Client: The target is the bacterial UPF0102 protein SAMN02745883_00170, with this sequence: MKNKELGDLGEKLAVEYIEDKGYKIVEKNFRCKFGEIDIIAKNDNFYIFIEVKTRKSLNFGRPIESITKNKINHITKTIFYYLNKNNIKNYNIRIDAVEIIIKDFKNYIINHIPNIYLY

The starting minibinder is: NAILLNLRLKLQLIANVSGDDDEELQRELRRFARDIARAIRELREEGDPEESRNLVQSLKQFAYAQFPEPVREVLEELQ

Co-folded model of the target and the binder:
């Protein structure tokens, strides 16, 4: 499976997972001059900004909680841009990571790490 | 308390990027910071006063000197 196809499958699985949790997908692959956010979702009082990482095996890559300072900086600026562009006020925000580990077509593991910026 | 935890996250995010000289970003940060200040004042008046005091005190003690001008202006408004 090519890397692009793997990423597309991972994003689809992440979207389905988030919807199953009761969240509404507001936007996918939001981009601005500061960076990008893979999934933006919400419920009644929360906007959740989600970074999706997809990989082939537990034996490859690093845990998603290993996010660099530069990545955090770009995500933060992108969140502020999104909130202001859409005039969103009086909402709680949360920043989550969703890791999709795909072993084959029908075997995958979803690792959801909530509140990744509160460590 | 979910409200207080979310306010801490928002303020930490402001601190993370407050050193950037981009004028559009700075305007957005000031606007966002004013919204946070309003939310904290409302929490003091309607919520748990002890939790609100602890949040404000923690921000003044730990992060005040680290925040750039837009964030410090908000914190000074809160006392």
């Amino acid at each position: 499976m090519k890397n692009k196809e793997l990423g597309d499958l991972g994003e689809k699985l992440a979207v389905e997972y988030i919807e199953d949790k009761g969240y509404k997908i507001v936007e996918k692959n939001f981009r601005c001059k500061f960076g990008e956010i893979d999934i933006i979702a919400k419920n009644d009082n929360f906007y959740i900004f989600i970074e999706v990482k997809t990989r082939k095996s537990l034996n490859f890559g690093r845990p998603i909680e290993s996010i660099t300072k530069n990545k955090i900086n770009h995500i933060t600026k992108t969140i502020f841009y999104y909130l202001n562009k859409n005039n969103i006020k009086n909402y709680n925000i949360r920043i989550d990571a969703v890791e999709i580990i795909i072993k084959d077509f029908k075997n995958y593991i979803i690792n959801h790490i909530p509140n990744i910026y509160l460590y | 308390n979910a409200i207080l935890l979310n306010l801490r996250l928002k303020l930490q995010l402001i601190a993370n990027v407050s050193g950037d000289d981009d004028e559009e970003l700075q305007r957005e940060l000031r606007r966002f910071a004013r919204d946070i200040a309003r939310a904290i004042r409302e929490l003091r008046e309607e919520g748990d006063p002890e939790e609100s005091r602890n949040l404000v005190q923690s921000l003044k003690q730990f992060a005040y000197a680290q925040f750039p001008e837009p964030v410090r202006e908000v914190l000074e408004e809160l006392q």

Consultant: Every structure and binding effect discussed here is a computed prediction, and none is a measurement.

Client: The first step changes the binder's Leu5 to Val in helix 1 and Asp20 to Leu in a loop. What happens?

Consultant: Predicted affinity falls. Neither the starting design nor this variant has a reliable placement on the target, so contacts cannot explain why. The starting design remains the parent, the best design so far.

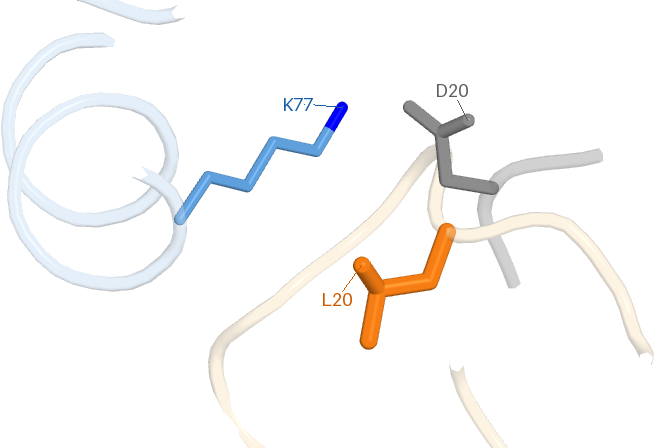
The binder's Asp20 to Leu near target Lys77, with the old side chain gray, the new one orange and target residues blue. In every panel, a dashed line is a polar contact in that particular model; only those that persist from model to model count as bonds in the text.

Client: What about Ile14 to Lys in helix 1, with Arg31 to Gln in helix 2?

Consultant: This variant is predicted to bind worse, so the parent stays. One mutation adds a positive charge and the other removes one, but how the binder sits remains uncertain.

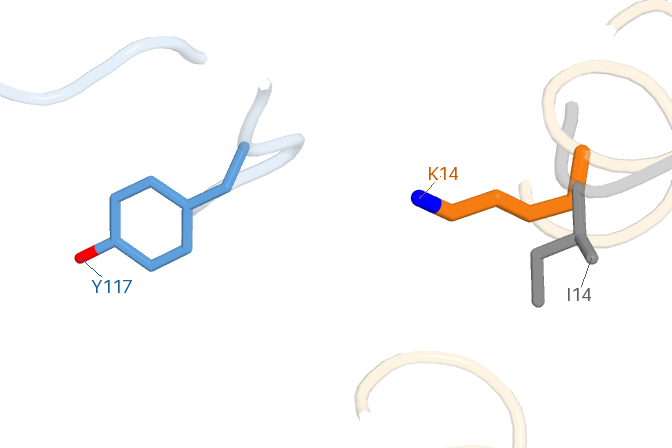
Ile14 to Lys near target Tyr117, with the old binder overlaid on the new pose.

Client: And Asn6 to Asp, Leu13 to Phe and Ile14 to Asn, all in helix 1?

Consultant: Together they are predicted to impair binding and are dropped. There is no dependable interface from which to read a cause.

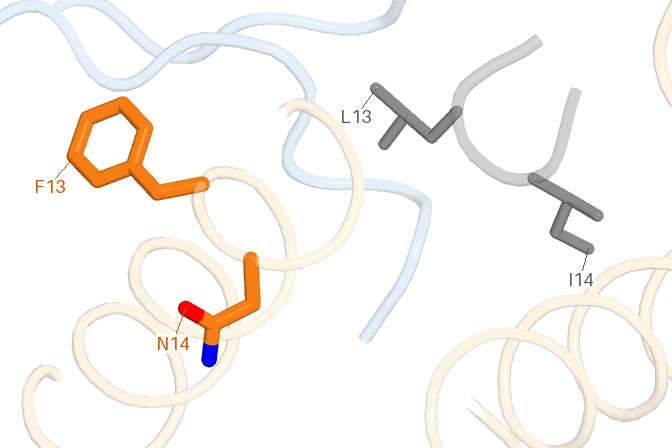
Leu13 to Phe and Ile14 to Asn, with the old binder overlaid on the new pose and no target residue close enough to draw.

Client: Suppose Leu13 to Phe comes with Leu9 to Lys and, in helix 2, Asp35 to His?

Consultant: Predicted affinity falls here too, and the placement is still unresolved. Phe13 has company both times, so it cannot be singled out. The parent is unchanged.

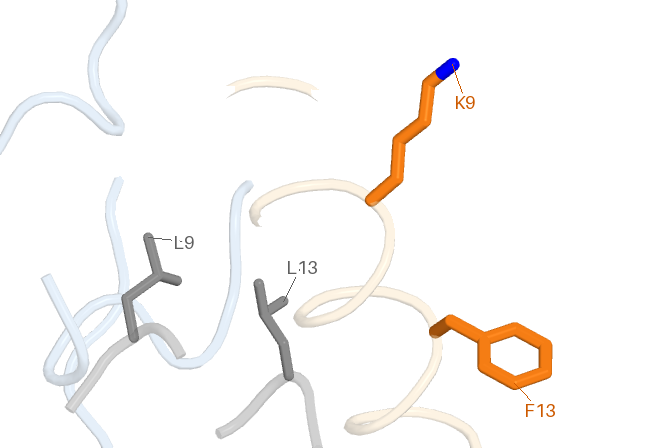
Leu13 to Phe and Leu9 to Lys, with the old binder overlaid on the new pose and no target residue within drawing range.

Client: How do Asn6 to His and Asp35 to Ala fare?

Consultant: The pair is predicted to bind worse and is set aside. It adds a ring and removes a negative charge, but the model is too uncertain to tie either to a contact.

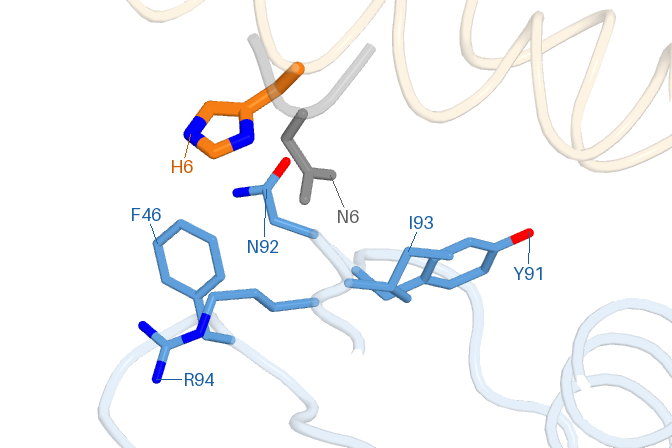
Asn6 to His beside target Phe46, Tyr91, Asn92, Ile93 and Arg94.

Client: And Asn6 to Gln with Asp35 to Gln?

Consultant: These are also predicted to impair binding, again without a trustworthy arrangement to explain it. The starting design is still the parent.

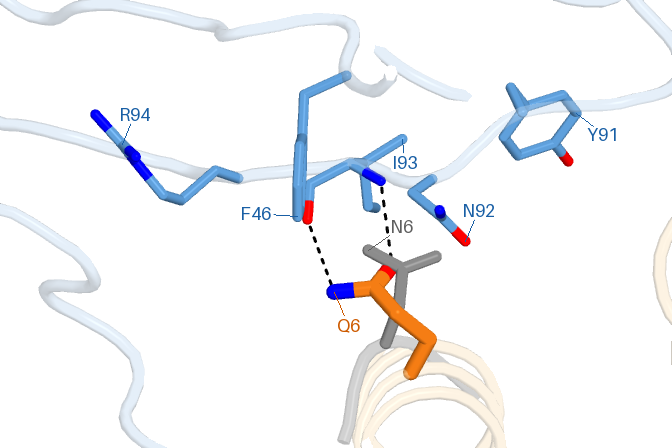
Asn6 to Gln beside target Phe46, Tyr91, Asn92, Ile93 and Arg94.

Client: Next is Ile14 to Leu in helix 1, with Leu25 to Met in helix 2.

Consultant: Predicted affinity rises, and both mutations enter the parent. The binder now has a credible position on the target. Its Met25 lies against target Phe34 and Lys77, while its Leu14 grazes target Phe80. Flexible, nonpolar methionine plausibly suits the space by an aromatic ring and a lysine's hydrocarbon stem, though the two mutations' effects cannot be separated.

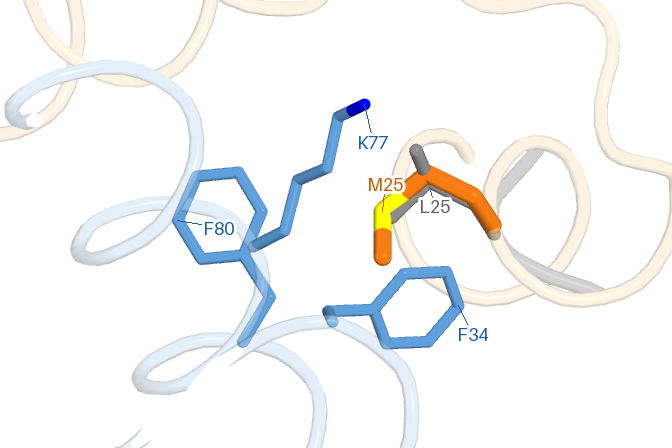
Leu25 to Met among target Phe34, Lys77 and Phe80.

Client: What follows from Gln12 to Trp in helix 1, plus Glu28 to Ala and Arg34 to Glu in helix 2?

Consultant: The design is predicted to bind far better and becomes the parent. Binder Gln12 only brushes target Tyr117 and Leu118, whereas Trp12 rests against Ile72 and Tyr117, which suit a broad aromatic ring. Binder Glu28 touches and hydrogen-bonds to target Asn84. Ala28 gives up that bond but contacts both Phe80 and Asn84, perhaps because its small size lets the helix approach closely. Binder position 34 has no persistent target contact either way.

Elsewhere, binder Leu14 settles onto target Phe80 as Val17 leaves it, and binder Ser18 gains hydrogen bonds to target Asn73. The credit belongs to the mutations as a set.

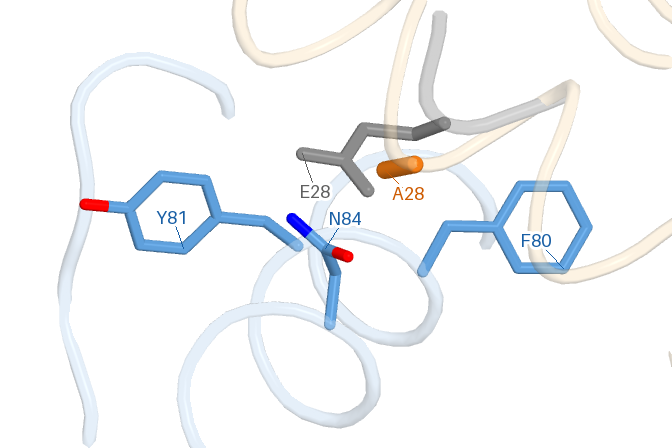
Glu28 to Ala by target Phe80, Tyr81 and Asn84.

Client: What about Leu9 to Val in helix 1, with Asp22 to Pro in the following loop?

Consultant: Predicted affinity falls, so neither is kept. Binder Leu9 packs against target Ile93 and Leu118, but the shorter Val9 only just reaches Leu118. Binder Pro22 keeps the contact with target Phe34 but cannot make Asp22's salt bridge to Lys33. The loop's polar contacts also shuffle, with binder Asp21 replacing Asp20 as the partner of target Lys77. Reduced nonpolar contact and the lost pairing with Lys33 are both plausible costs.

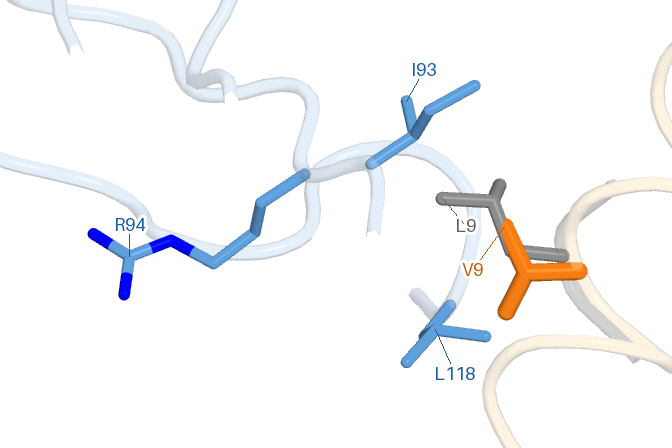
Leu9 to Val near target Ile93, Arg94 and Leu118.

Client: And Leu14 to Tyr with Met25 to Gln?

Consultant: That combination is predicted to impair binding, and the parent stands. Binder Tyr14 merely skims target Phe80, where leucine sits firmly, although binder Val17 regains contact with that ring. Binder Gln25 touches target Phe34 and Lys77 just as methionine does, but its polar amide may suit that surface less well. Touching the same residues need not mean an equally good fit.

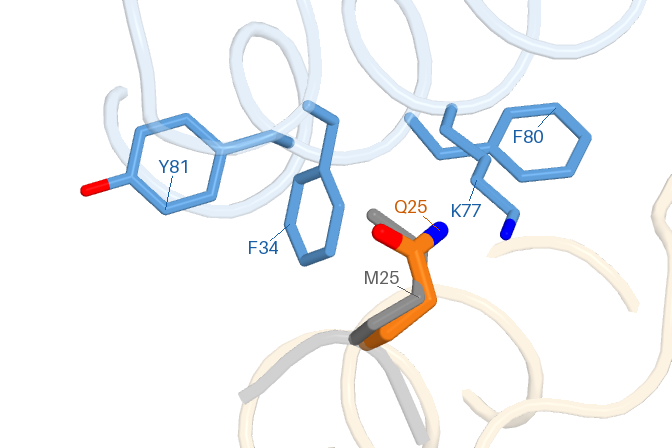
Met25 to Gln among target Phe34, Lys77, Phe80 and Tyr81.

Client: How about Leu9 to Phe, together with Leu59 to Ile in helix 3?

Consultant: These are predicted to improve binding, and both carry forward. Binder Phe9 keeps leucine's contacts with target Ile93 and Leu118 and extends to Ile95 and Tyr117. A larger ring seems to fill this hydrophobic patch better, consistent with valine's poor reach. The gain comes even though binder Leu13 leaves target Ile95 and binder Arg31 leaves target Asn87. Binder position 59 makes no lasting target contact, so Phe9 is the likelier cause, but it is not tested alone.

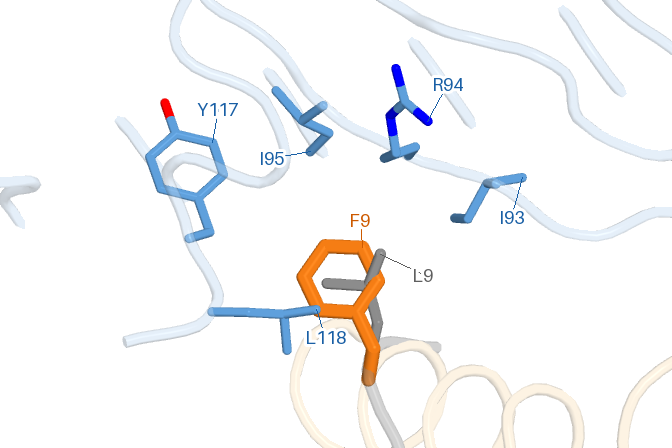
Leu9 to Phe amid target Ile93, Arg94, Ile95, Tyr117 and Leu118.

Client: What do Lys10 to Val in helix 1 and Ala28 to Leu do?

Consultant: The variant is predicted to bind worse and is discarded. Binder Lys10 lies along target Tyr91 and Ile93 and hydrogen-bonds to the Tyr91 backbone. Val10 touches Phe80 and Ile93, but its side chain cannot make that bond. Binder Leu28 contacts target Tyr81 and Asn84, losing alanine's contact with Phe80.

Binder Phe32 also leaves target Ile93, and hydrogen bonds disappear from binder Ser18 to target Lys77 and from binder Arg38 to target Asn90. The extra bulk at 28 may be nudging helix 2 out of place.

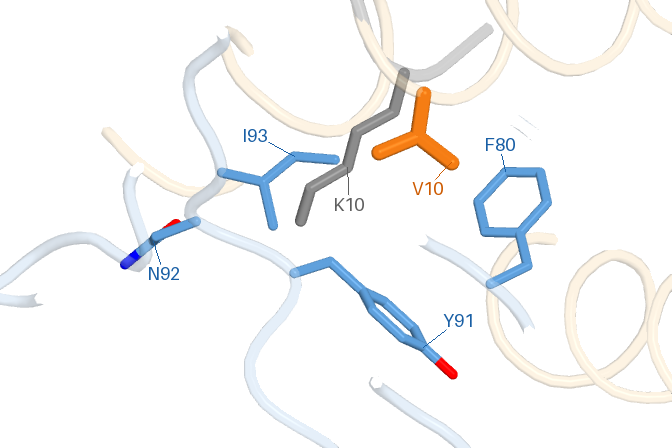
Lys10 to Val near target Phe80, Tyr91, Asn92 and Ile93.

Client: Then Ser18 to Gly in the loop, with Arg27 to Asp in helix 2?

Consultant: Predicted affinity rises, making this the new parent. Binder Ser18 hydrogen-bonds to target Asn73 and Lys77, while Gly18 loses those bonds and has only slight contact with Lys77. However, binder Asp27 forms a hydrogen bond to target Asn84, which Arg27 hardly reaches, and binder Val17 comes onto target Phe80. Glycine may let the loop relax, and an acid may suit this lysine-bearing face better than arginine. Either or both could account for the gain.

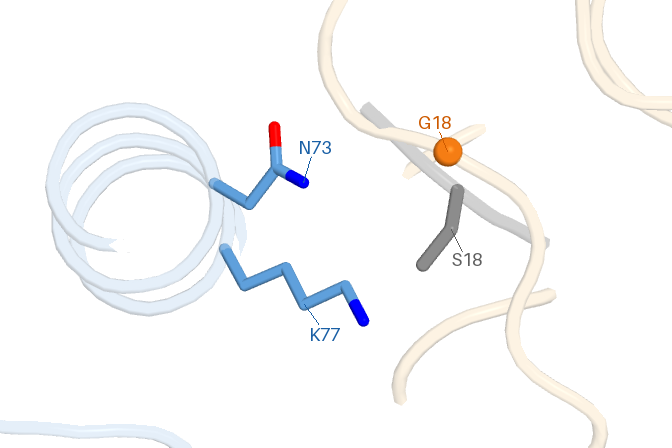
Ser18 to Gly beside target Asn73 and Lys77.

Client: What about Asn16 to Leu in helix 1, with Phe32 to Trp and Asp35 to Glu in helix 2?

Consultant: Predicted affinity falls steeply, and none is retained. Binder Asn16 only brushes target Lys69 and Asn73, while Leu16 packs against Ile72 and makes a backbone hydrogen bond to Asn73. Binder Trp32 meets the same target residues as phenylalanine, namely Phe80, Leu83 and Ile93, but could be too bulky there. Binder Glu35 stays against target Lys89 yet loses Asp35's hydrogen bond to the Asn90 backbone, perhaps through its added length. The contacts alone do not explain so large a drop.

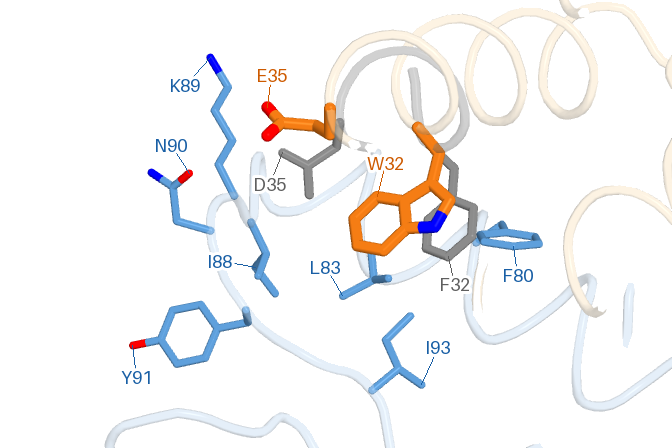
Phe32 to Trp and Asp35 to Glu near target Phe80, Leu83, Ile88, Lys89, Asn90, Tyr91 and Ile93.

Client: And Asn1 to Met at the binder's tip, with Leu55 to His in helix 3?

Consultant: Predicted affinity is essentially unchanged, so the parent stays. Binder Met1 grazes target Asn90, where Asn1 has no stable contact, and position 55 has no regular target partner either way. Binder Ala2 and Ile3 gain backbone hydrogen bonds to target Asn90, and Ala2 meets Tyr91. Meanwhile binder Asn6 loses its hold on target Asn92 and Ile93, and binder Lys10 its bond to Tyr91. The gains and losses appear to cancel.

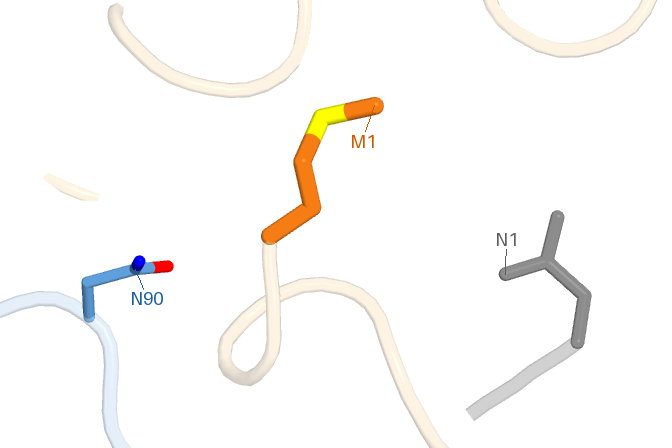
Asn1 to Met near target Asn90, with the old binder overlaid on the new pose.

Client: How do Leu29 to Val and Arg31 to Ser, both in helix 2, turn out?

Consultant: They are predicted to impair binding and are left out. Binder Val29 still touches target Phe80, and binder Ser31 still hydrogen-bonds to target Asn84. The changes lie nearby: binder Glu24 leaves target Tyr81 and binder Asp27 loses its bond to Asn84, although binder Leu13 gains contact with Phe80. Both new residues favor helices less than those they replace, which may unsettle this stretch.

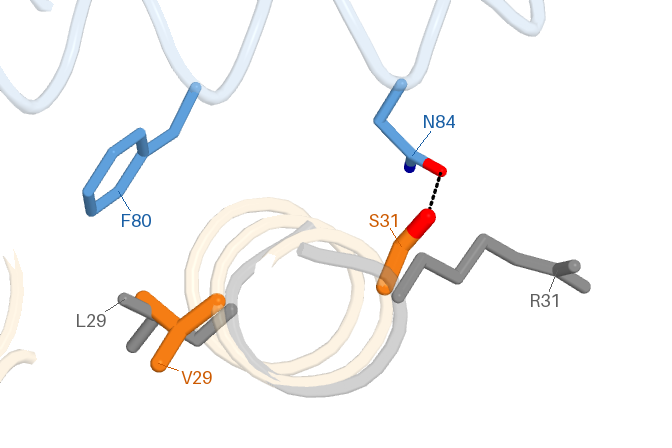
Arg31 to Ser and Leu29 to Val by target Phe80 and Asn84.

Client: What about Met25 to Thr with Ala28 to Gln?

Consultant: This design is predicted to bind much worse, and the parent is kept. Binder Thr25 holds onto target Phe34 but loses methionine's contact with Lys77. Binder Gln28 touches target Tyr81 in place of Phe80 and Asn84. The binder's loop loosens too: Gly18 gains a backbone hydrogen bond to target Asn73, but Val17, Asp20 and Asp22 lose their packing against target Phe80, Lys77 and Phe34, respectively. Like glutamate and leucine, glutamine at 28 misses Phe80, suggesting that this spot suits a small residue.

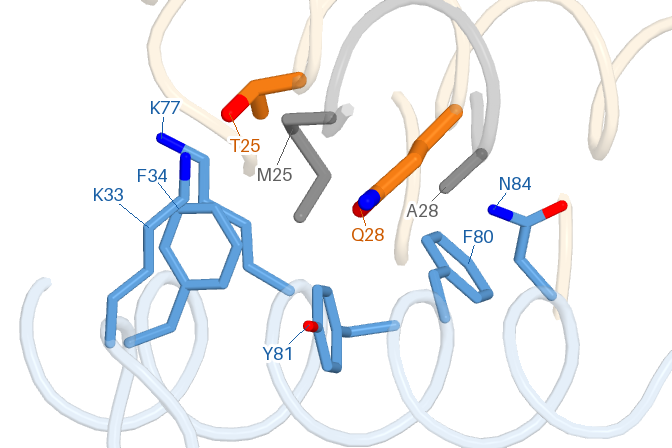
Met25 to Thr and Ala28 to Gln among target Lys33, Phe34, Lys77, Phe80, Tyr81 and Asn84.

Client: Which design is best overall?

Consultant: The current parent, which has a confidently modelled interface and is predicted to bind far better than the start. It carries Leu9 to Phe, Gln12 to Trp, Ile14 to Leu, Ser18 to Gly, Leu25 to Met, Arg27 to Asp, Glu28 to Ala, Arg34 to Glu and Leu59 to Ile.

Its sequence is: NAILLNLRFKLWLLANVGGDDDEEMQDALRRFAEDIARAIRELREEGDPEESRNLVQSIKQFAYAQFPEPVREVLEELQ

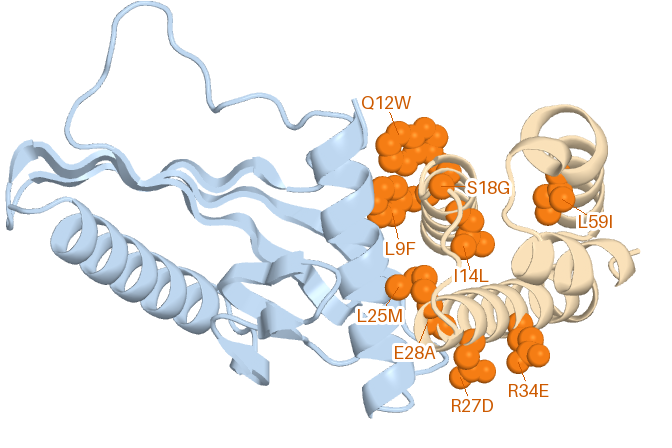
The whole final complex, with the target pale blue, the binder pale orange and side chains that differ from the start as orange spheres.

Client: So what does this target want from a binder?

Consultant: The predictions favor a nonpolar center with polar contacts around it, though every lesson comes from grouped mutations. Target Phe80 is the hub, surrounded by binder Leu14, Val17, Ala28, Leu29 and Phe32. Aromatic rings suit binder positions 9 and 12, with Phe9 covering target Ile93, Ile95, Tyr117 and Leu118, and Trp12 covering Ile72 and Tyr117. Position 25 favors a long nonpolar chain against target Phe34 and Lys77.

At the edges, the binder's acidic Asp20 pairs with target Lys77, and its Asp22 and Glu24 with Lys33. Binder Asp27 and Arg31 hydrogen-bond to target Asn84, while binder Asn6, Lys10 and Asp35 reach the target backbone at Ile93, Tyr91 and Asn90, respectively.

The predictions argue against bulk at binder position 28, polar residues at 25, shorter side chains at 9 and 29, and larger ones at 14 and 32. They also favor preserving the salt bridge from Asp22 and the hydrogen bonds from Lys10 and Asp35.